# Mutating a nanobody against a Cupriavidus response regulator

The target is a response regulator transcription factor from Cupriavidus, possibly just one domain of it.

Target sequence: MPNPSTLVPLISVVEDDPGVRTALGGLIRSLRLPVALYATPRAFLQSAKLAATTCLIADIELPLMSGFALYASLLAAGYRMPVIFMTAAADDACREQAALLHAAALLEKPFLPSAMVGAIEHALAISPS

Starting nanobody, numbered sequentially along the chain: QVQLVESGGGLVQAGGSLRLSCAASGFTSDLWIVYWYRQAPGKEREWVAAILWIIGSTRYADSVKGRFTISRDNAKNTVYLQMNSLKPEDTAVYYCNVRDILYPRSTKNYWGQGTQVTVSA

Structure prediction before any mutation:
């Protein structure tokens, strides 16, 4: 088992809106962090970068498979990277489900770039190495 | 079709314990949250505890934290609510509720019939 010793965090983003996805890519690159962008949960789940992901950013409102269902499936498969959820409407049920999944953050769109930066910093601080 | 059957309610003195069961059938996936709610006479239904079926993670309302424990038995498709150190204010009809997380806004949302818990002083 190689220890890459200085593994750079890889942020994976699952977001079906191309404008939001592109903006997040730009934001994360401005933090000098590697980022991989996916339009669908399937694209992420089939990616060679899945296992290298150190923080997942996922929209809850994804077609066919919610961000909650995506992350629940990853946890069941043994993955433990932290998740940051994004949603159009953060009601109490949404906050409760995010808490059951131990999400690092839940952000309601539209959010300030600083809120996402803070969420990423928090997620990386609690990420398993 | 999903069916939920609660059991285990009854009359108990303050300080006592009860274990409620919610036996579930008809599930086609593991992507469910199982909730316990309760409703006291003249009050609104309130959330008590939740368990995410697929991984077993749990959460509790502040009013029951440390006294109640939710758990699952995958082999029996059953969720339990162990209630310790019961107080008269825990008197209510207790309901189990199951919600699909595949579609967080569009929900298949299933309720049991409820089981009465009465805690005497």
């Amino acid at each position: 088992m190689p220890n890459p010793s200085t593994l750079v965090p890889l942020i994976s983003v699952v977001e079906d809106d191309p404008g939001v996805r592109t903006a997040l890519g730009g934001l994360i690159r401005s933090l000098r962090l590697p980022v991989a962008l996916y339009a669908t949960p399937r694209a992420f789940l089939q990616s060679a970068k899945l296992a290298a992901t150190t923080c997942l950013i996922a929209d809850i409102e994804l077609p066919l498979m919610s961000g909650f269902a995506l992350y629940a499936s990853l946890l069941a498969a043994g993955y433990r990277m932290p998740v940051i959820f994004m949603t159009a409407a953060a009601d109490d049920a949404c906050r409760e489900q995010a808490a059951l999944l131990h999400a690092a953050a839940l952000l309601e769109k539209p959010f300030l770039p600083s809120a996402m930066v803070g969420a990423i910093e928090h997620a990386l601080a609690i990420s398993p190495s | 079709q999903v069916q939920l059957v609660e059991s285990g309610g009854g009359l108990v003195q303050a300080g006592g314990s009860l274990r409620l069961s919610c036996a579930a059938s008809g599930f086609t996936s593991d992507l469910w949250i199982v909730y316990w709610y309760r409703q006291a006479p003249g009050k609104e239904r309130e959330w008590v505890a939740a368990i995410l079926w697929i991984i077993g993670s749990t959460r509790y309302a502040d009013s029951v934290k440390g006294r109640f424990t939710i758990s699952r038995d995958n082999a029996k498709n059953t969720v339990y609510l162990q209630m310790n150190s019961l107080k008269p204010e825990d008197t209510a009809v207790y309901y189990c509720n199951v919600r699909d997380i595949l579609y967080p806004r569009s929900t298949k949302n299933y309720w049991g019939q409820g089981t009465q818990v009465t805690v005497s002083a």

Every structure here, and every rise, fall or standstill in binding, is a computational estimate rather than a measurement.

## The CDR3 and CDR2 loops

Trial 1 takes the starting design as the reference. Its Arg105, in CDR3, forms salt bridges with target Glu61 and Asp91 and hydrogen bonds to Thr87 and the Ala89 backbone. If it acquires R105Y, which way does predicted binding move?

Result: Sharply downward. No reliable pose emerges, probably because tyrosine cannot supply the positive charge that suits this acidic patch.

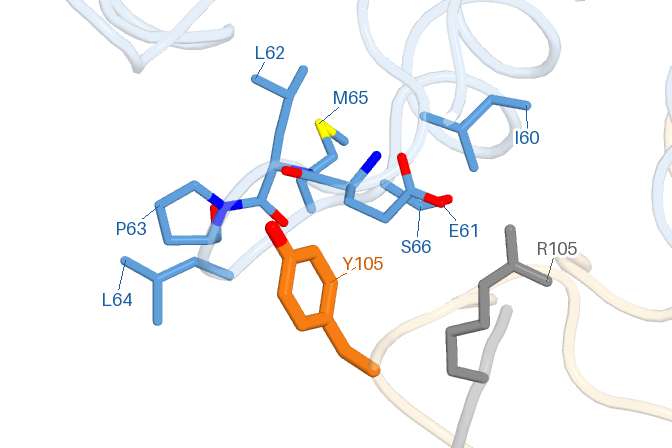
R105Y laid onto the earlier pose near target Glu61 and Leu64, with the old side chain gray, the new one orange and target residues blue. Only one of the repeated predictions is pictured each time, with dashes for its possible hydrogen bonds; a bond that most other predictions lack is treated as absent in the text.

Trial 2 moves to CDR2, where Leu52 rests against target Leu101 and Thr58 grazes Leu100. Is L52F+T58F predicted to improve on the reference?

Result: No, it is a large step backward. The complex becomes uncertain. Two new rings may crowd the interface, but neither can be blamed individually.

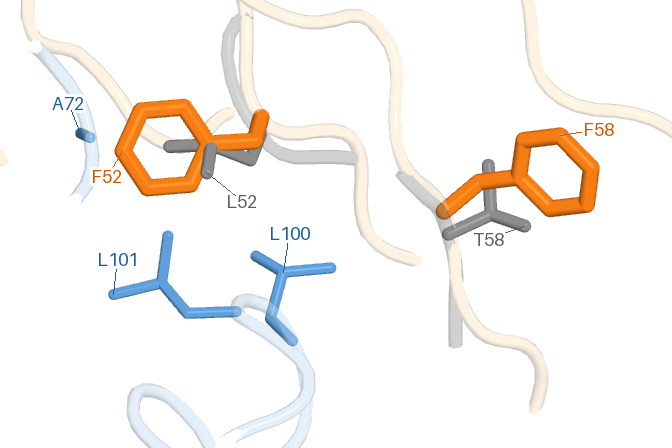
L52F+T58F with target Ala72, Leu100 and Leu101.

Trial 3 concerns the binder's Tyr103, which lies against target Leu64. What does Y103P do to predicted affinity?

Result: It lowers it greatly, leaving no dependable pose. Proline removes the aromatic ring and constrains the backbone, either of which could unsettle CDR3.

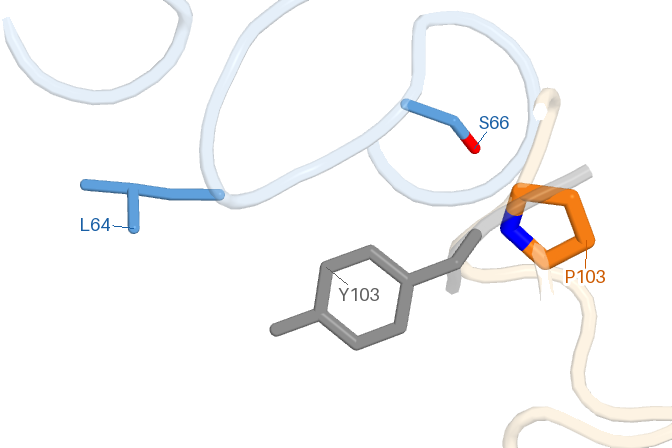
Y103P with target Leu64 and Ser66.

## CDR1 and the neighbouring loops

In trial 4, Leu31 of CDR1 only brushes target Ala69, Ala72 and Ser73. Where does L31F land in the predictions?

Result: Above the reference, which it replaces. Phe31 packs against all three residues and Met65. Their small side chains likely leave an open helix face that a broad ring covers well.

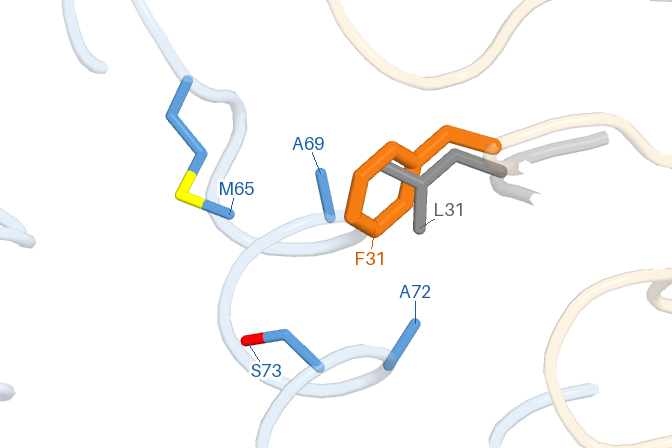
L31F with target Met65, Ala69, Ala72 and Ser73.

Trial 5 changes Tyr103, against target Leu64, and Arg105, paired with target Glu61 and Asp91. Would Y103F+R105D hurt the modelled grip?

Result: Yes, severely. Phe103 keeps the Leu64 contact, while Asp105 finds no lasting partner. A negative charge facing two acids is the likelier culprit, though it is not tested alone.

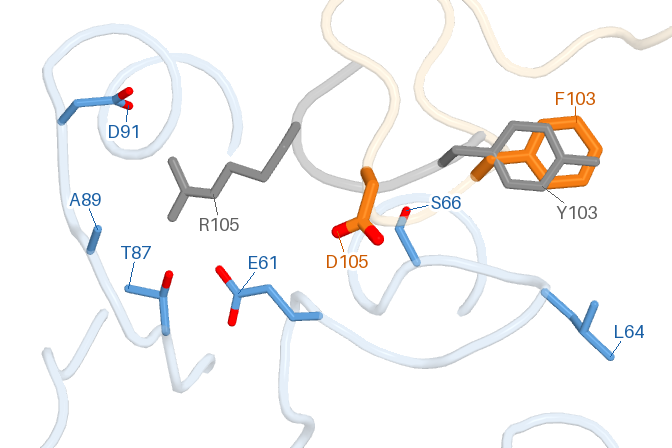
Y103F+R105D with target Glu61, Leu64, Thr87 and Asp91.

In trial 6, the binder's Leu52 touches target Leu101, Ile54 touches Ala76, and Ile101 meets Phe68 while its backbone bonds to Ser66. Is a gain, a loss or no change predicted from L52V+I54Y+I101H?

Result: A large loss. Three aliphatic contacts change in size or polarity together, and without a credible pose their effects cannot be separated.

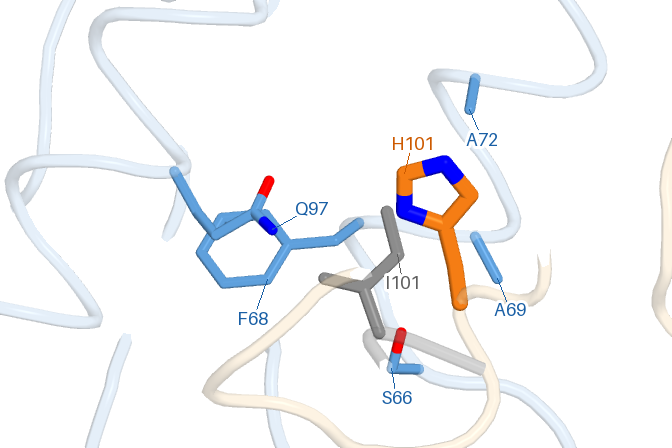
I101H with target Ser66, Phe68 and Ala69.

In trial 7, Thr58 skims target Leu100 and Pro104 sits against target Glu61 and Ser66. If the reference takes on T58P+P104T, where does computed binding go?

Result: Downward. Pro58 remains marginal, Thr104 touches Glu61 and bonds to the Ile60 backbone, and the binder's Ile54 picks up Ala72. These contacts do not explain the decline; moving prolines may disturb the backbone.

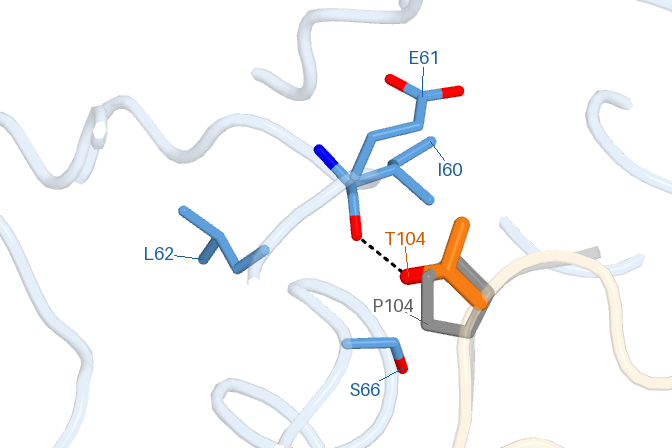
P104T with target Ile60, Glu61 and Ser66.

In trial 8, Ile33 of CDR1 leans on target Gln97 and Leu100, and Leu102 of CDR3 shares a backbone hydrogen bond with target Ser66. Is I33T+L102F a predicted improvement?

Result: Yes, and it becomes the reference. Thr33 hydrogen bonds to Gln97. Phe102 keeps the backbone bond, adds another to Ser66, and packs against Met65 and Ala69. Better polar pairing, more hydrophobic coverage or both could be responsible.

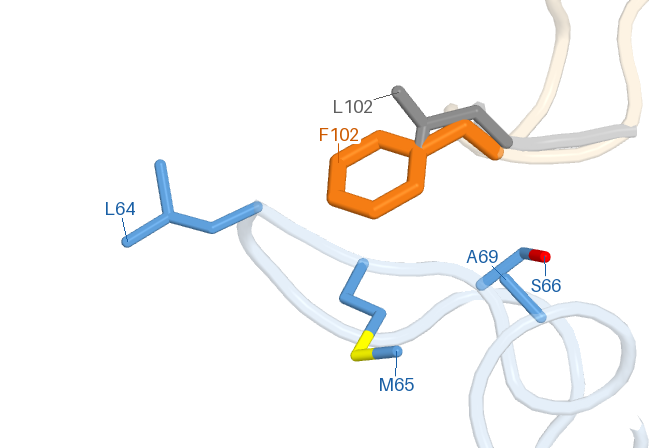
L102F with target Met65, Ser66 and Ala69.

Trial 9 revisits Leu52, against target Leu101, and Arg105, which in this reference's model only grazes target Glu61. What does L52F+R105Y do to expected affinity?

Result: It drops steeply, and no trustworthy pose is found. R105Y does the same alone in trial 1, so this says little about Phe52.

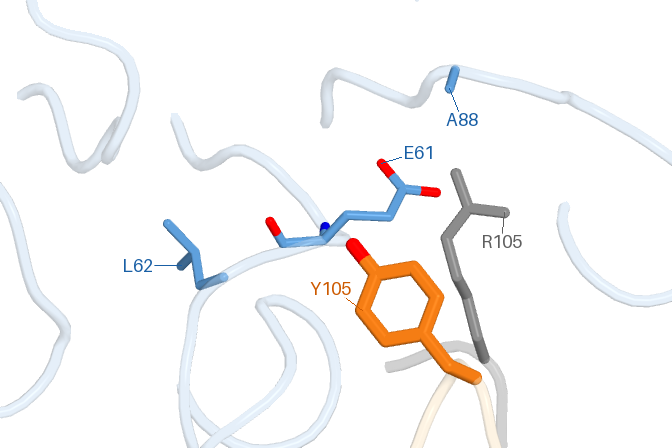
R105Y laid onto the earlier pose near target Glu61, Leu62 and Ala88.

## The far side of CDR3 and the target's helix faces

In trial 10, Pro104 contacts target Glu61 and Ser66, while the binder's Ser106 and Thr107 have no stable partners. Where is P104W+S106A+T107G predicted to land?

Result: Above the reference, and all three mutations carry forward. Trp104 reaches target Ile60, Phe68, Ala93, Cys94 and Gln97. Filling this largely hydrophobic pocket plausibly drives the gain, although Ala106 and Gly107, still out of contact, may help shape the loop.

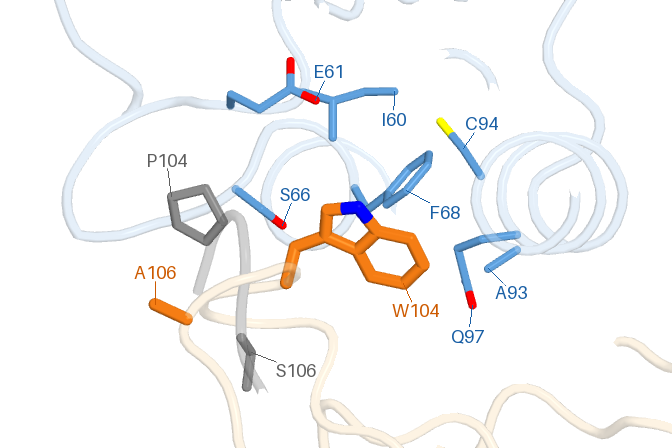
P104W+S106A with target Ile60, Phe68, Ala93, Cys94 and Gln97.

In trial 11, Phe31 covers target Ala69, Ala72 and Ser73, Leu52 meets target Leu101, and Ser57 bonds to the target's Leu100 backbone. Would F31Y+L52E+S57D weaken predicted binding?

Result: Yes, greatly. Tyr31 loses Ala72, Glu52 shifts to Leu100, and Asp57 bonds to target His102 instead. The binder's Thr33 also gains a Leu100 contact. Placing two acids beside a leucine patch may be costly, but no mutation is isolated.

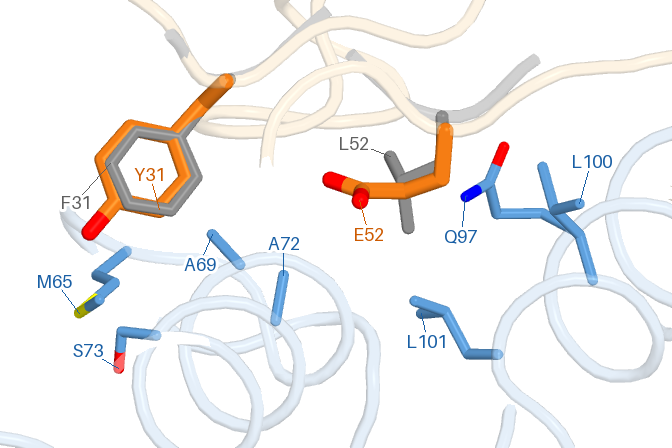
F31Y+L52E with target Ala69, Ala72, Leu100 and Leu101.

Trial 12 changes only Phe31, lying across target Ala69, Ala72 and Ser73. Does F31N bring a computed gain, loss or no change?

Result: A loss. Asn31 scarcely reaches Ala69, suggesting that a short polar side chain leaves this helix face uncovered.

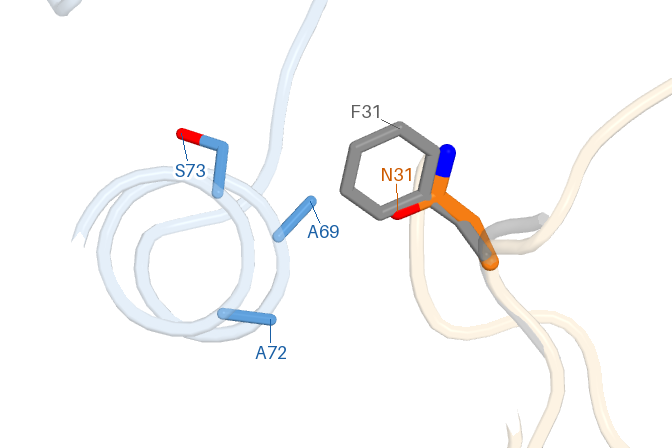
F31N with target Ala69, Ala72 and Ser73.

Trial 13 alters Phe31 on that same face, Phe102 along target Leu64, Met65, Ser66 and Ala69, and Arg105, now bridging target Glu61 and Asp91 again. Which way would F31T+F102M+R105H move modelled binding?

Result: Downward. Thr31 just brushes Ala69, and Met102 loses Leu64 and one Ser66 bond. His105 hydrogen bonds to Glu61 without the salt bridges. The binder's Ile101 gains Ala69, which apparently cannot offset the thinner contacts at all three sites.

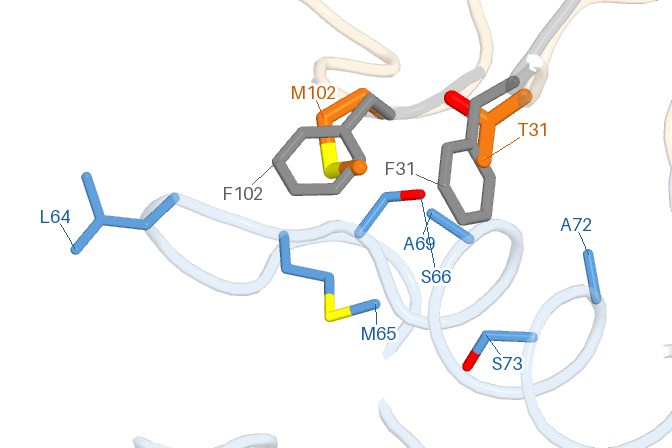
F31T+F102M with target Leu64, Met65, Ser66, Ala69 and Ala72.

In trial 14, Trp104 occupies the pocket of target Ile60, Phe68, Ala93, Cys94 and Gln97. Is W104Y expected to improve on the reference?

Result: No, it is roughly equal, and Trp104 stays. Tyr104 keeps Ile60 and Phe68 and bonds to the Cys94 backbone, while Arg105 gains a bond to target Thr87. The new hydrogen bonds may compensate for the smaller ring.

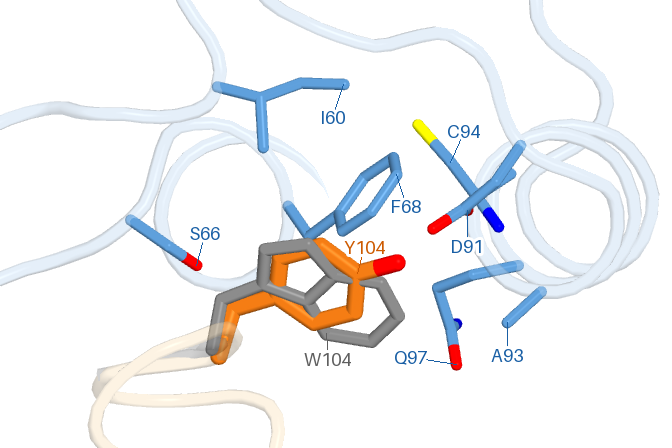
W104Y with target Ile60, Phe68, Cys94 and Gln97.

## Contacts around the target's Gln97 and Leu100, and nearby

Trial 15 turns to Thr33, which hydrogen bonds to target Gln97. What does T33N do to predicted affinity?

Result: It lowers it sharply. Asn33 keeps the bond and Phe31 gains target Met65, but Phe102 loses target Ala69 and Arg105 loses its Glu61 salt bridge. Asparagine's different shape may shift the way CDR3 sits.

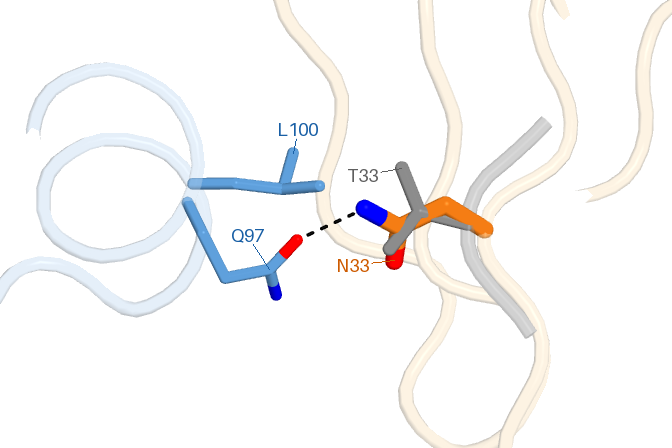
T33N with target Gln97 and Leu100.

In trial 16, Thr58 has only a glancing contact with target Leu100. Where does T58S fall in the predictions?

Result: On par, so the reference is unchanged. Ser58 is equally peripheral, suggesting that threonine's methyl group contributes little.

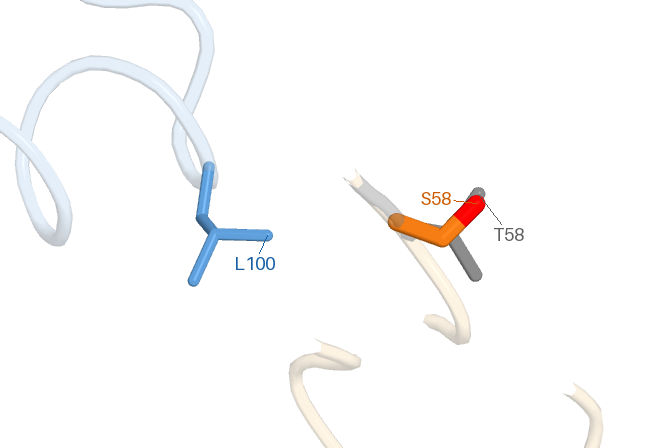
T58S with target Leu100.

In trial 17, Arg59 of CDR2 forms a salt bridge with target Glu96 and lies against Ala99 and Leu100, while Trp104 fills its pocket. Would R59H+W104L hurt the predicted grip?

Result: Yes, badly. His59 hardly reaches Leu100. Leu104 touches Ile60, Ser66 and Phe68 but misses Ala93, Cys94 and Gln97. Phe102 also loses a bond to target Ser66, and Arg105 its links to Glu61 and Ala89. Both replacements may be too short, but their shares are unknown.

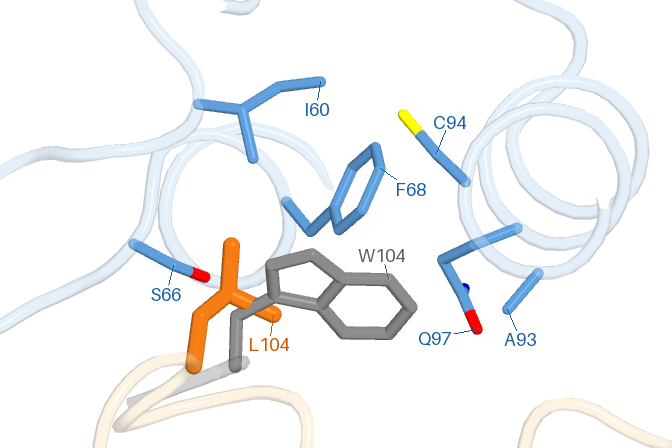
W104L with target Ile60, Ser66, Phe68, Ala93 and Cys94.

Trial 18 returns to Phe31, over target Ala69, Ala72 and Ser73. Gain, loss or no change in computed binding from F31T?

Result: A loss. Thr31 only skims Ala69, again pointing to a need for broad coverage. This mutation alone could account for much of the decline in trial 13.

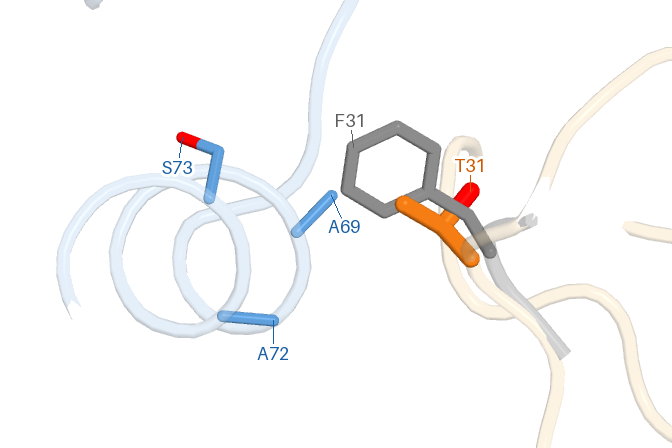
F31T with target Ala69, Ala72 and Ser73.

## What the target favors

The best design comes from trial 10 and carries L31F+I33T+L102F+P104W+S106A+T107G. It is predicted to bind far better than the start, with a confidently modelled interface.

Final sequence: QVQLVESGGGLVQAGGSLRLSCAASGFTSDFWTVYWYRQAPGKEREWVAAILWIIGSTRYADSVKGRFTISRDNAKNTVYLQMNSLKPEDTAVYYCNVRDIFYWRAGKNYWGQGTQVTVSA

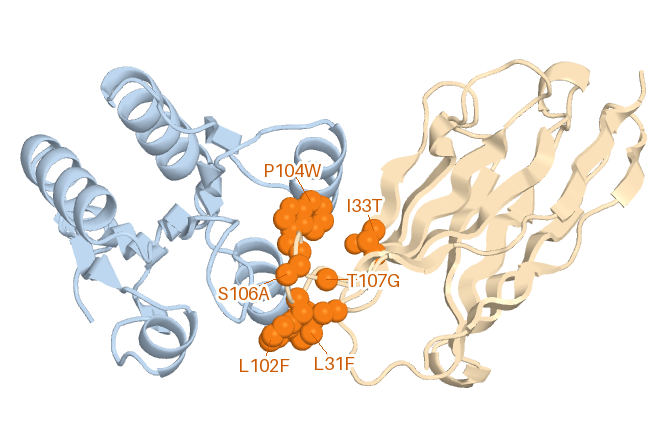
The final complex, with the target pale blue, the binder pale orange and side chains that differ from the start as orange spheres.

The predictions favor aromatic rings on the target's nonpolar surfaces: Phe31 over Ala69 and Ala72, Phe102 along Leu64 and Met65, and tryptophan or tyrosine at binder position 104 beside Ile60 and Phe68. The binder's Tyr103 also covers Leu64, and the backbone at 101 and 102 bonds to target Ser66.

They favor keeping Arg105 opposite target Glu61 and Asp91 and, on less direct evidence, Arg59 opposite Glu96. Threonine suits binder position 33, facing target Gln97. In CDR2, the aliphatic Leu52, Ile54 and Ile55 cover target Leu101, Ala76 and Leu75, although 52 and 54 are changed only in combinations and 55 never. Position 58 accepts threonine or serine.

The predictions disfavor short polar residues at binder position 31, asparagine at 33, proline at 103 and tyrosine at 105. Acids at 52, 57 and 105 appear only in combinations that fare much worse. A hydrogen bond, whether new or retained, is no assurance of better predicted binding.